# Side-chain choices for a minibinder against a DUF3601 protein

A tyrosine on a helix, surrounded by leucines, marked a largely hydrophobic site on the DUF3601 domain-containing protein from Mucilaginibacter. A 74-residue minibinder faced this site with two helices. All structures and binding outcomes here were computed, and none was measured experimentally.

Target sequence: MSSDEFNKLGYHKKTEAVLTGTFLADRLTDHFYVKLYNLDNFYIEVFFDDRSHLIVKFRAFEHTLFVLPYLEEVKIAV

Starting binder: STLTEILNYALSALNAIRNPATSPADKRRYKRKLGFAMFVAKKAAKDQPSPMTDKQKSLFSKLDAADAEIKANQ

Folding the sequences together gives this model.
């Protein structure tokens, strides 16, 4: 499946497709909890409303540059 | 470069995993982060316009081996 094919799917079909992918990472923003998945040769972000925990939207992208926000600074306890 | 940033993060996570001062909970979290970093580093290496430099290859190889060892011992 391509990212363009994924974007054309209806909401329920997108959810099914994400479940066949590989969970990679998550991050928390001011308004959303975001899960990052890999499917085939692209990435999918699943945005959950932080309060309701319902899926708000999906975002597909191909370039690995956009995974950098999921890399957090490593800290060592002193 | 994107690959260099990912490899540097992976190295930092590995150093934290090997540090005796790092809590067991943080070690588990950094082991997951190391696995994530190596997964996306493989894609970044394929996607970059130039072949990996010798420094990138050496670091990638060491980190990939360390990640595999950690997974084998879980």
């Amino acid at each position: 499946m391509s990212s363009d094919e994924f974007n054309k799917l209806g909401y329920h079909k997108k959810t099914e497709a994400v479940l066949t992918g590989t969970f990679l990472a998550d991050r928390l923003t001011d308004h959303f909890y975001v899960k990052l998945y890999n499917l085939d040769n692209f990435y999918i972000e699943v945005f959950f409303d932080d309060r309701s925990h319902l899926i708000v939207k999906f975002r597909a992208f191909e370039h690995t540059l956009f995974v950098l926000p999921y890399l957090e600074e490593v800290k060592i306890a002193v | 470069s994107t690959l260099t940033e990912i490899l540097n993060y992976a190295l930092s996570a590995l150093n934290a995993i090997r540090n005796p001062a790092t809590s067991p909970a943080d070690k588990r979290r950094y082991k997951r982060k190391l696995g994530f970093a190596m997964f996306v580093a493989k894609k970044a290496a394929k996607d970059q316009p130039s072949p990996m430099t010798d420094k990138q290859k050496s670091l990638f190889s060491k980190l990939d081996a360390a990640d595999a060892e950690i997974k084998a011992n879980q």

Each variant was made from the best design so far and compared with it. Mutations were carried forward only where stated.

## I6W

I6W was computed to be unfavorable. The binder's Ile6, on helix 1, had only grazed target Thr64, Leu68 and Leu71. With tryptophan, the binder could not be placed reliably, so crowding by the large ring remained only a possible explanation.

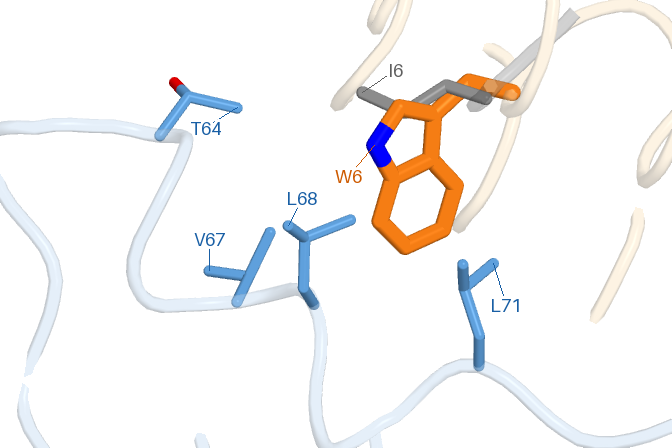
I6W with target Thr64, Val67, Leu68 and Leu71, showing the old side chain in gray, the new one in orange and target residues in blue. Each close-up shows one of several predicted models, with close polar atoms joined by dashes; the text counts only contacts that most of the models share.

## V40M

V40M made the modelled interaction much weaker. On helix 2, binder Val40 had rested against target Tyr43 and Val67. Methionine gave no dependable binding arrangement, perhaps because its longer chain did not fit a space suited to compact valine.

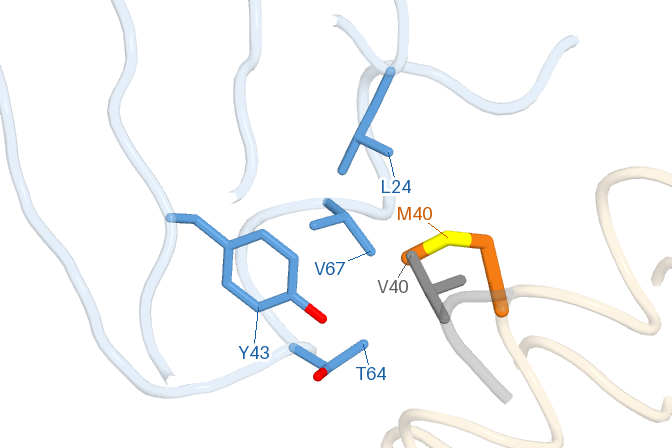
V40M beside target Leu24, Tyr43, Thr64 and Val67.

## E5S

E5S left predicted binding about the same. Binder Glu5, on helix 1, had leaned on target Leu68, which the shorter serine scarcely reached. That contact apparently contributed little.

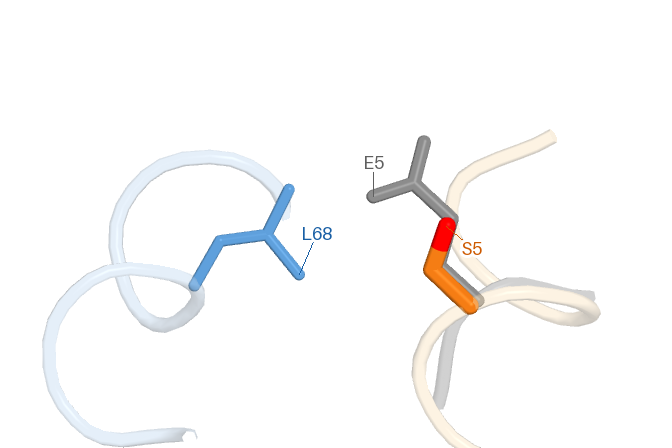
E5S next to target Leu68.

## F36Y

F36Y was computed to be strongly unfavorable. Binder Phe36, on helix 2, had nestled among target Leu24, Ala25, Leu36, Tyr70 and Leu71. Tyrosine added just a hydroxyl, yet the binder's placement became uncertain. Burying a polar group in this oily pocket was plausibly costly.

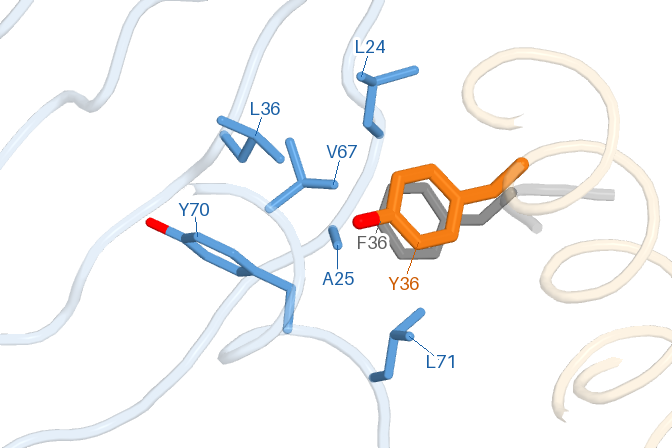
F36Y among target Leu24, Ala25, Leu36, Tyr70 and Leu71.

## F36L

With F36L, the modelled interaction was essentially unchanged. Leucine retained target Leu24, Tyr70 and Leu71 but lost Ala25 and Leu36. Elsewhere, the binder gave up packing on target Val74 and a salt bridge to Glu72, while gaining contacts with Thr64, Leu71 and the Tyr70 backbone. A smaller hydrophobic residue seemed acceptable with some readjustment.

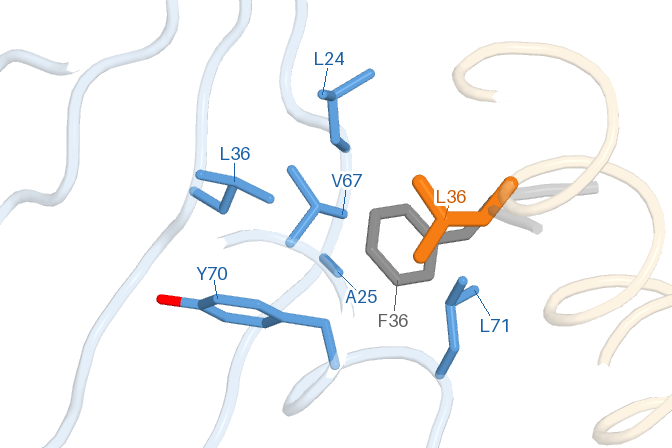
F36L with target Leu24, Ala25, Leu36, Tyr70 and Leu71.

## Y9L

Y9L was computed to be roughly neutral. Binder Tyr9, on helix 1, had covered target Leu71, Glu72 and Val74, whereas leucine reached only Leu71. Binder Ser12, Arg29 and Lys33 also lost contacts with that loop. The contacts did not explain why these losses were tolerated.

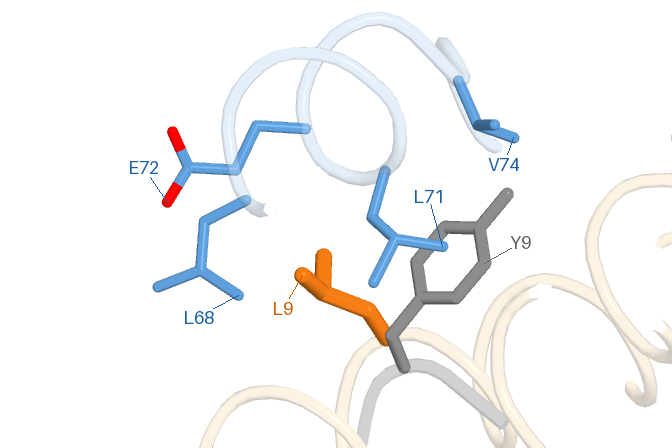
Y9L near target Leu71, Glu72 and Val74.

## K43R

K43R made the modelled interaction much stronger and was carried forward. Binder Lys43, on helix 2, had lain against target Tyr43. Arginine preserved that contact, reached target Asn41 and hydrogen-bonded to target Asn38. Its flat guanidinium group, rich in hydrogen-bond donors, probably suited this mix of aromatic and amide side chains.

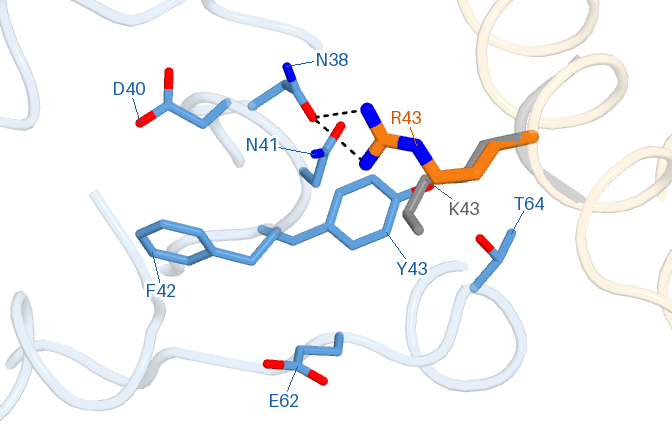
K43R beside target Asn38, Asn41 and Tyr43.

## R43T

R43T was computed to be highly unfavorable. Threonine only brushed target Tyr43 and Thr64, losing arginine's packing and its hydrogen bond to target Asn38. Binder Glu5 also came off target Leu68. Threonine was probably too short to span the gap.

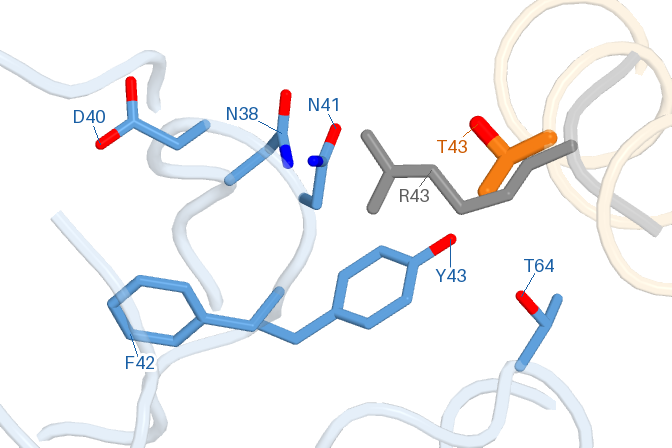
R43T with target Asn38, Asn41, Tyr43 and Thr64.

## F36W

The modelled interaction became much weaker with F36W. Tryptophan still met target Ala25, Tyr70 and Leu71 but lost Leu24 and Leu36, and binder Val40 parted from target Tyr43. The larger ring may have seated poorly and disturbed neighboring packing.

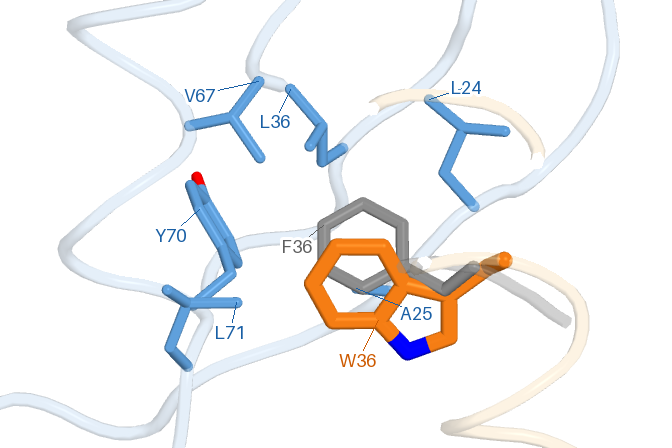
F36W among target Leu24, Ala25, Leu36, Tyr70 and Leu71.

## S12R+A13V+K33R

S12R+A13V+K33R was computed to be favorable, and all three mutations were kept. On helix 1, packing against target Val74 passed from binder position 12 to the new Val13. On helix 2, binder Arg33 maintained lysine's salt bridge to target Glu72 and added a hydrogen bond to the target's Glu73 backbone. Binder Tyr9 gained one to the Glu72 backbone. A closer fit to this target loop may have helped, but no single mutation could be credited.

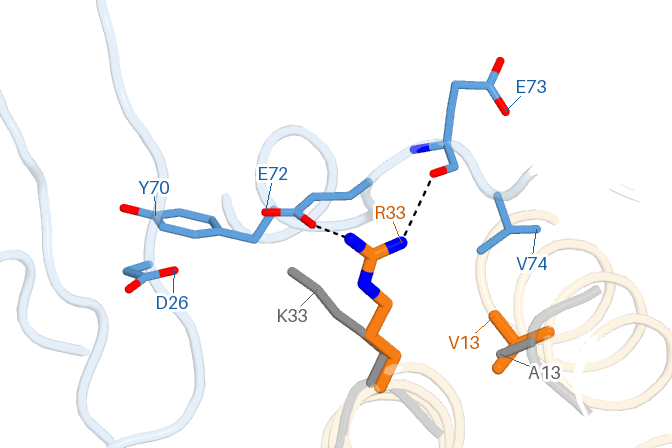
K33R and A13V near target Glu72, Glu73 and Val74.

## F36N

F36N weakened the modelled interaction. Asparagine touched target Leu24 and hydrogen-bonded to its backbone but abandoned the rest of the pocket. Binder Arg43 gained a hydrogen bond, while binder Tyr9 and Arg33 each lost one and Val40 lost some packing. The new polar contacts apparently could not replace hydrophobic burial.

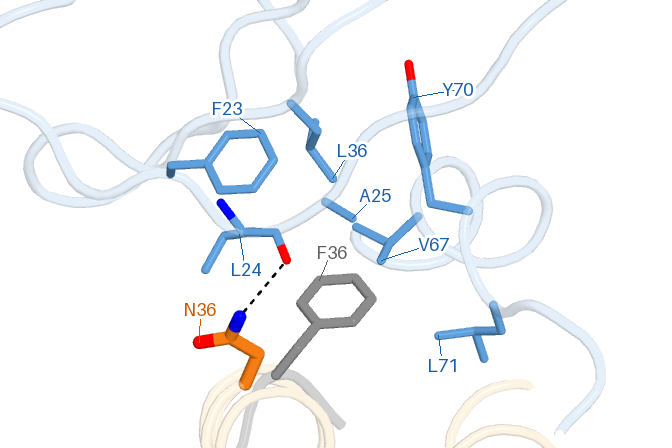
F36N with target Leu24, Leu36, Val67, Tyr70 and Leu71.

## D47E

D47E strengthened the modelled interaction and joined the best design so far. Binder Asp47, on helix 2, had made no consistent contact. Glutamate lay against target His63 and Thr64 and hydrogen-bonded to both the backbone and side chain of that threonine. One extra methylene likely brought the carboxylate within reach.

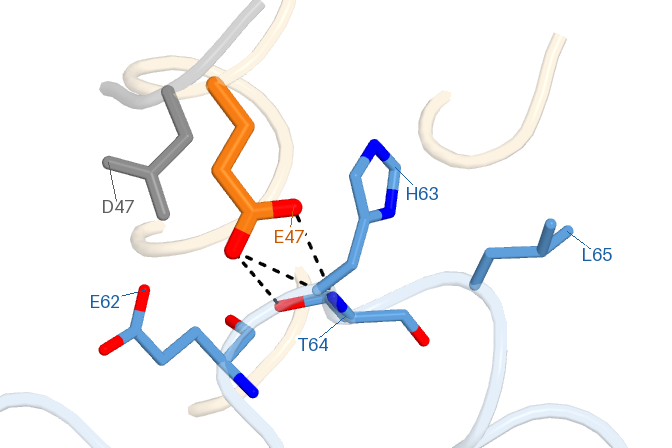
D47E beside target His63 and Thr64.

## Y30Q+R33K+F39K

Y30Q+R33K+F39K was computed to be unfavorable. On helix 2, binder Gln30 lost tyrosine's hydrogen bond to the target's Lys75 backbone and most contact with Val74. Binder Lys33 kept the salt bridge to target Glu72 but lost arginine's backbone hydrogen bond, by then made to target Tyr70. Binder Lys39 retained target Leu24 but not Asn38. Other contacts shifted too, and the cost could not be assigned to one mutation.

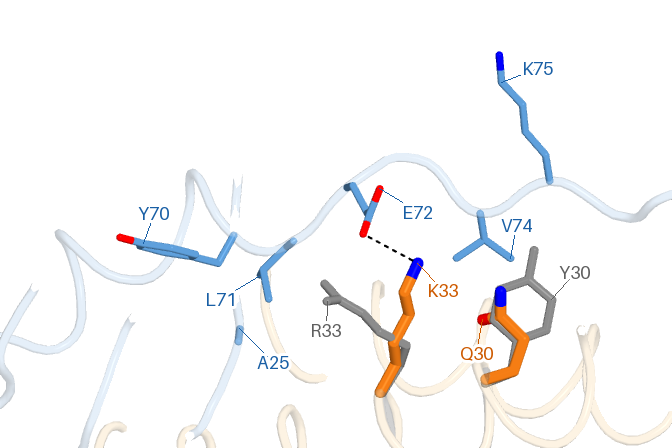
R33K and Y30Q with target Tyr70, Glu72, Val74 and Lys75.

## F36W in a later background

Here F36W made the modelled interaction weaker. Tryptophan again lost target Leu24 and Leu36, although binder Arg43 gained a hydrogen bond to the target's Asp40 backbone. The same losses in two backgrounds suggested a mismatch with the pocket's shape.

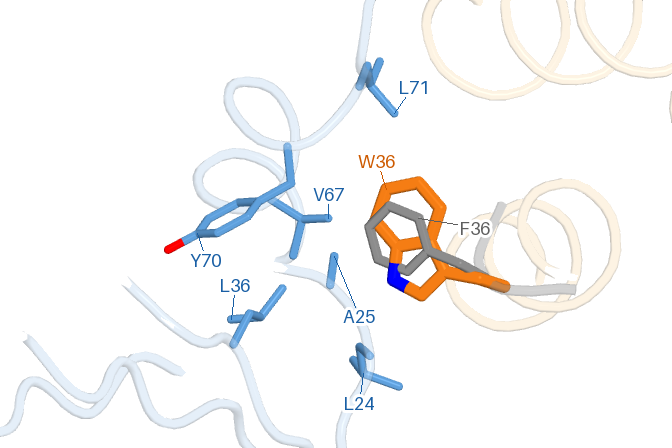
F36W beside target Leu24, Leu36, Val67, Tyr70 and Leu71.

## R43H

R43H was computed to be unfavorable. Histidine lost target Asn38 and Asn41 and merely skimmed Tyr43 and Thr64, while binder Val40 also lost target Tyr43. Like threonine, histidine seemed to lack arginine's reach.

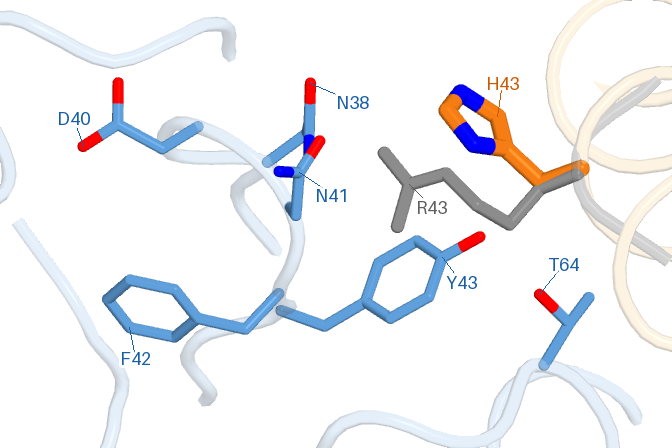
R43H near target Asn38, Asn41, Tyr43 and Thr64.

## N19D

N19D made little difference to predicted binding. Asn19, in a binder loop, had only a glancing contact with target Ile76, and aspartate had no lasting one, consistent with a peripheral position.

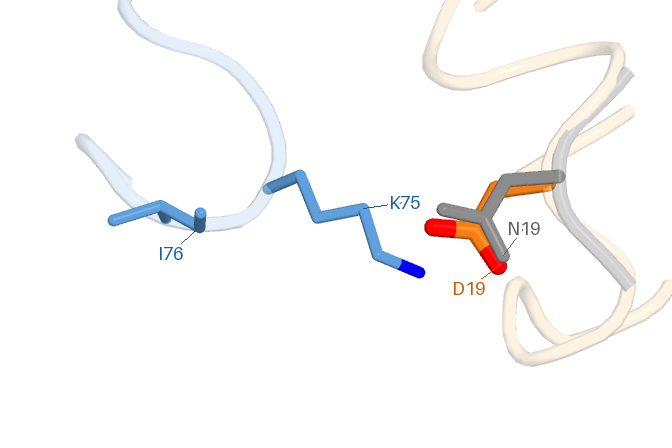
N19D near target Lys75 and Ile76.

## Y9F+F36I+E47L

Y9F+F36I+E47L left the modelled interaction far weaker, with no trustworthy placement of the binder. The mutations removed the groups that had hydrogen-bonded to target Glu72 and Thr64 and put a beta-branched side chain at the pocket position. Any of these changes could have contributed.

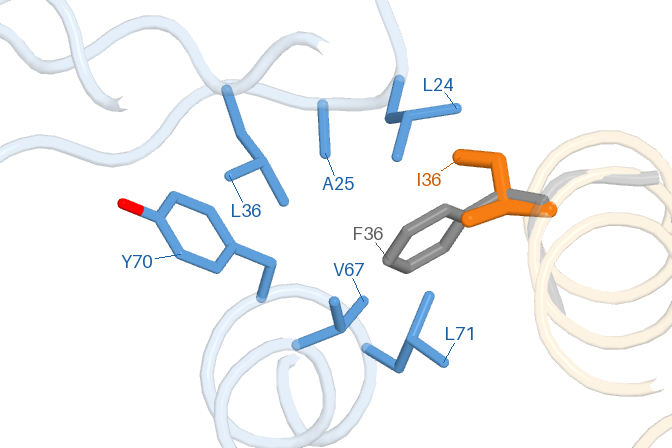
F36I among target Leu24, Leu36, Val67, Tyr70 and Leu71.

## T2W

T2W was computed to be very unfavorable. Binder Thr2, on helix 1, had touched target Thr64, whereas tryptophan spread over His63, Thr64, Leu65 and Leu68. However, binder Glu5 lost target Leu68, and binder Val40 and Arg43 both lost target Tyr43, with the arginine now meeting target Thr64. The extra local packing may have come at the expense of more useful contacts.

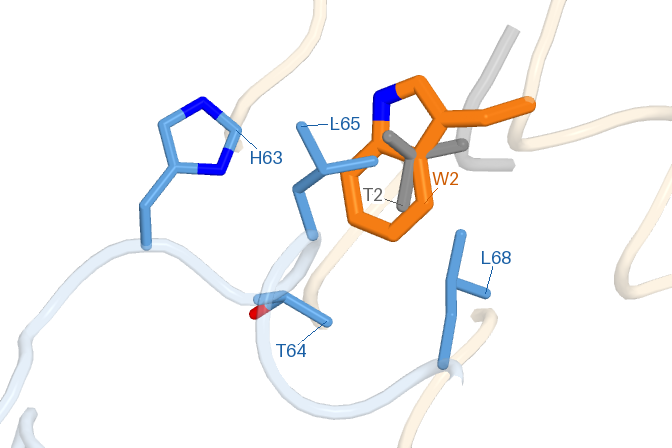
T2W with target His63, Thr64, Leu65 and Leu68.

## The resulting design

The best design overall carried S12R+A13V+K33R+K43R+D47E. Its modelled interaction was far stronger than that of the starting binder, and its interface was predicted with confidence.

Final binder: STLTEILNYALRVLNAIRNPATSPADKRRYKRRLGFAMFVAKRAAKEQPSPMTDKQKSLFSKLDAADAEIKANQ

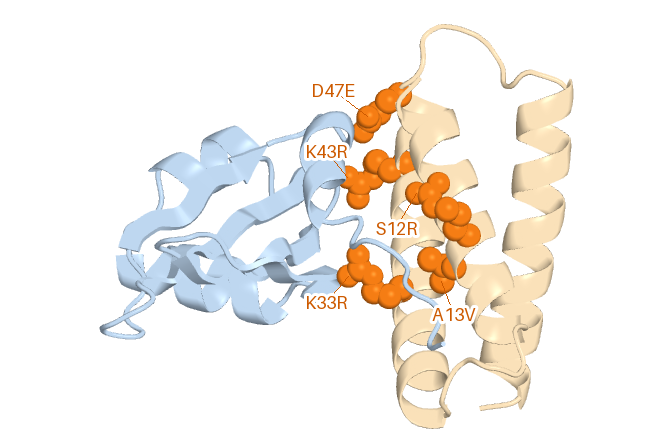
The whole final complex, with the target in pale blue, the binder in pale orange and side chains that differ from the start as orange spheres.

## What this target wanted from a binder

The predictions favored an interface carried mainly by binder helix 2. Phenylalanine at position 36 filled the hydrophobic pocket, with leucine a tolerated alternative, and compact Val40 packed nearby. Long polar side chains suited the margins: binder Arg43 for target Asn38, Asn41 and Tyr43, and binder Glu47 for target His63 and Thr64.

Binder Tyr9, Arg29, Tyr30 and Arg33 held the target stretch from Tyr70 to Lys75 through packing, backbone hydrogen bonds and salt bridges to Glu72. Their individual importance was less certain, since leucine could replace Tyr9 and the others were never changed alone.

On the binder, the predictions argued against polar or larger residues at position 36, shorter ones at 43, methionine at 40, and tryptophan at 2 or 6.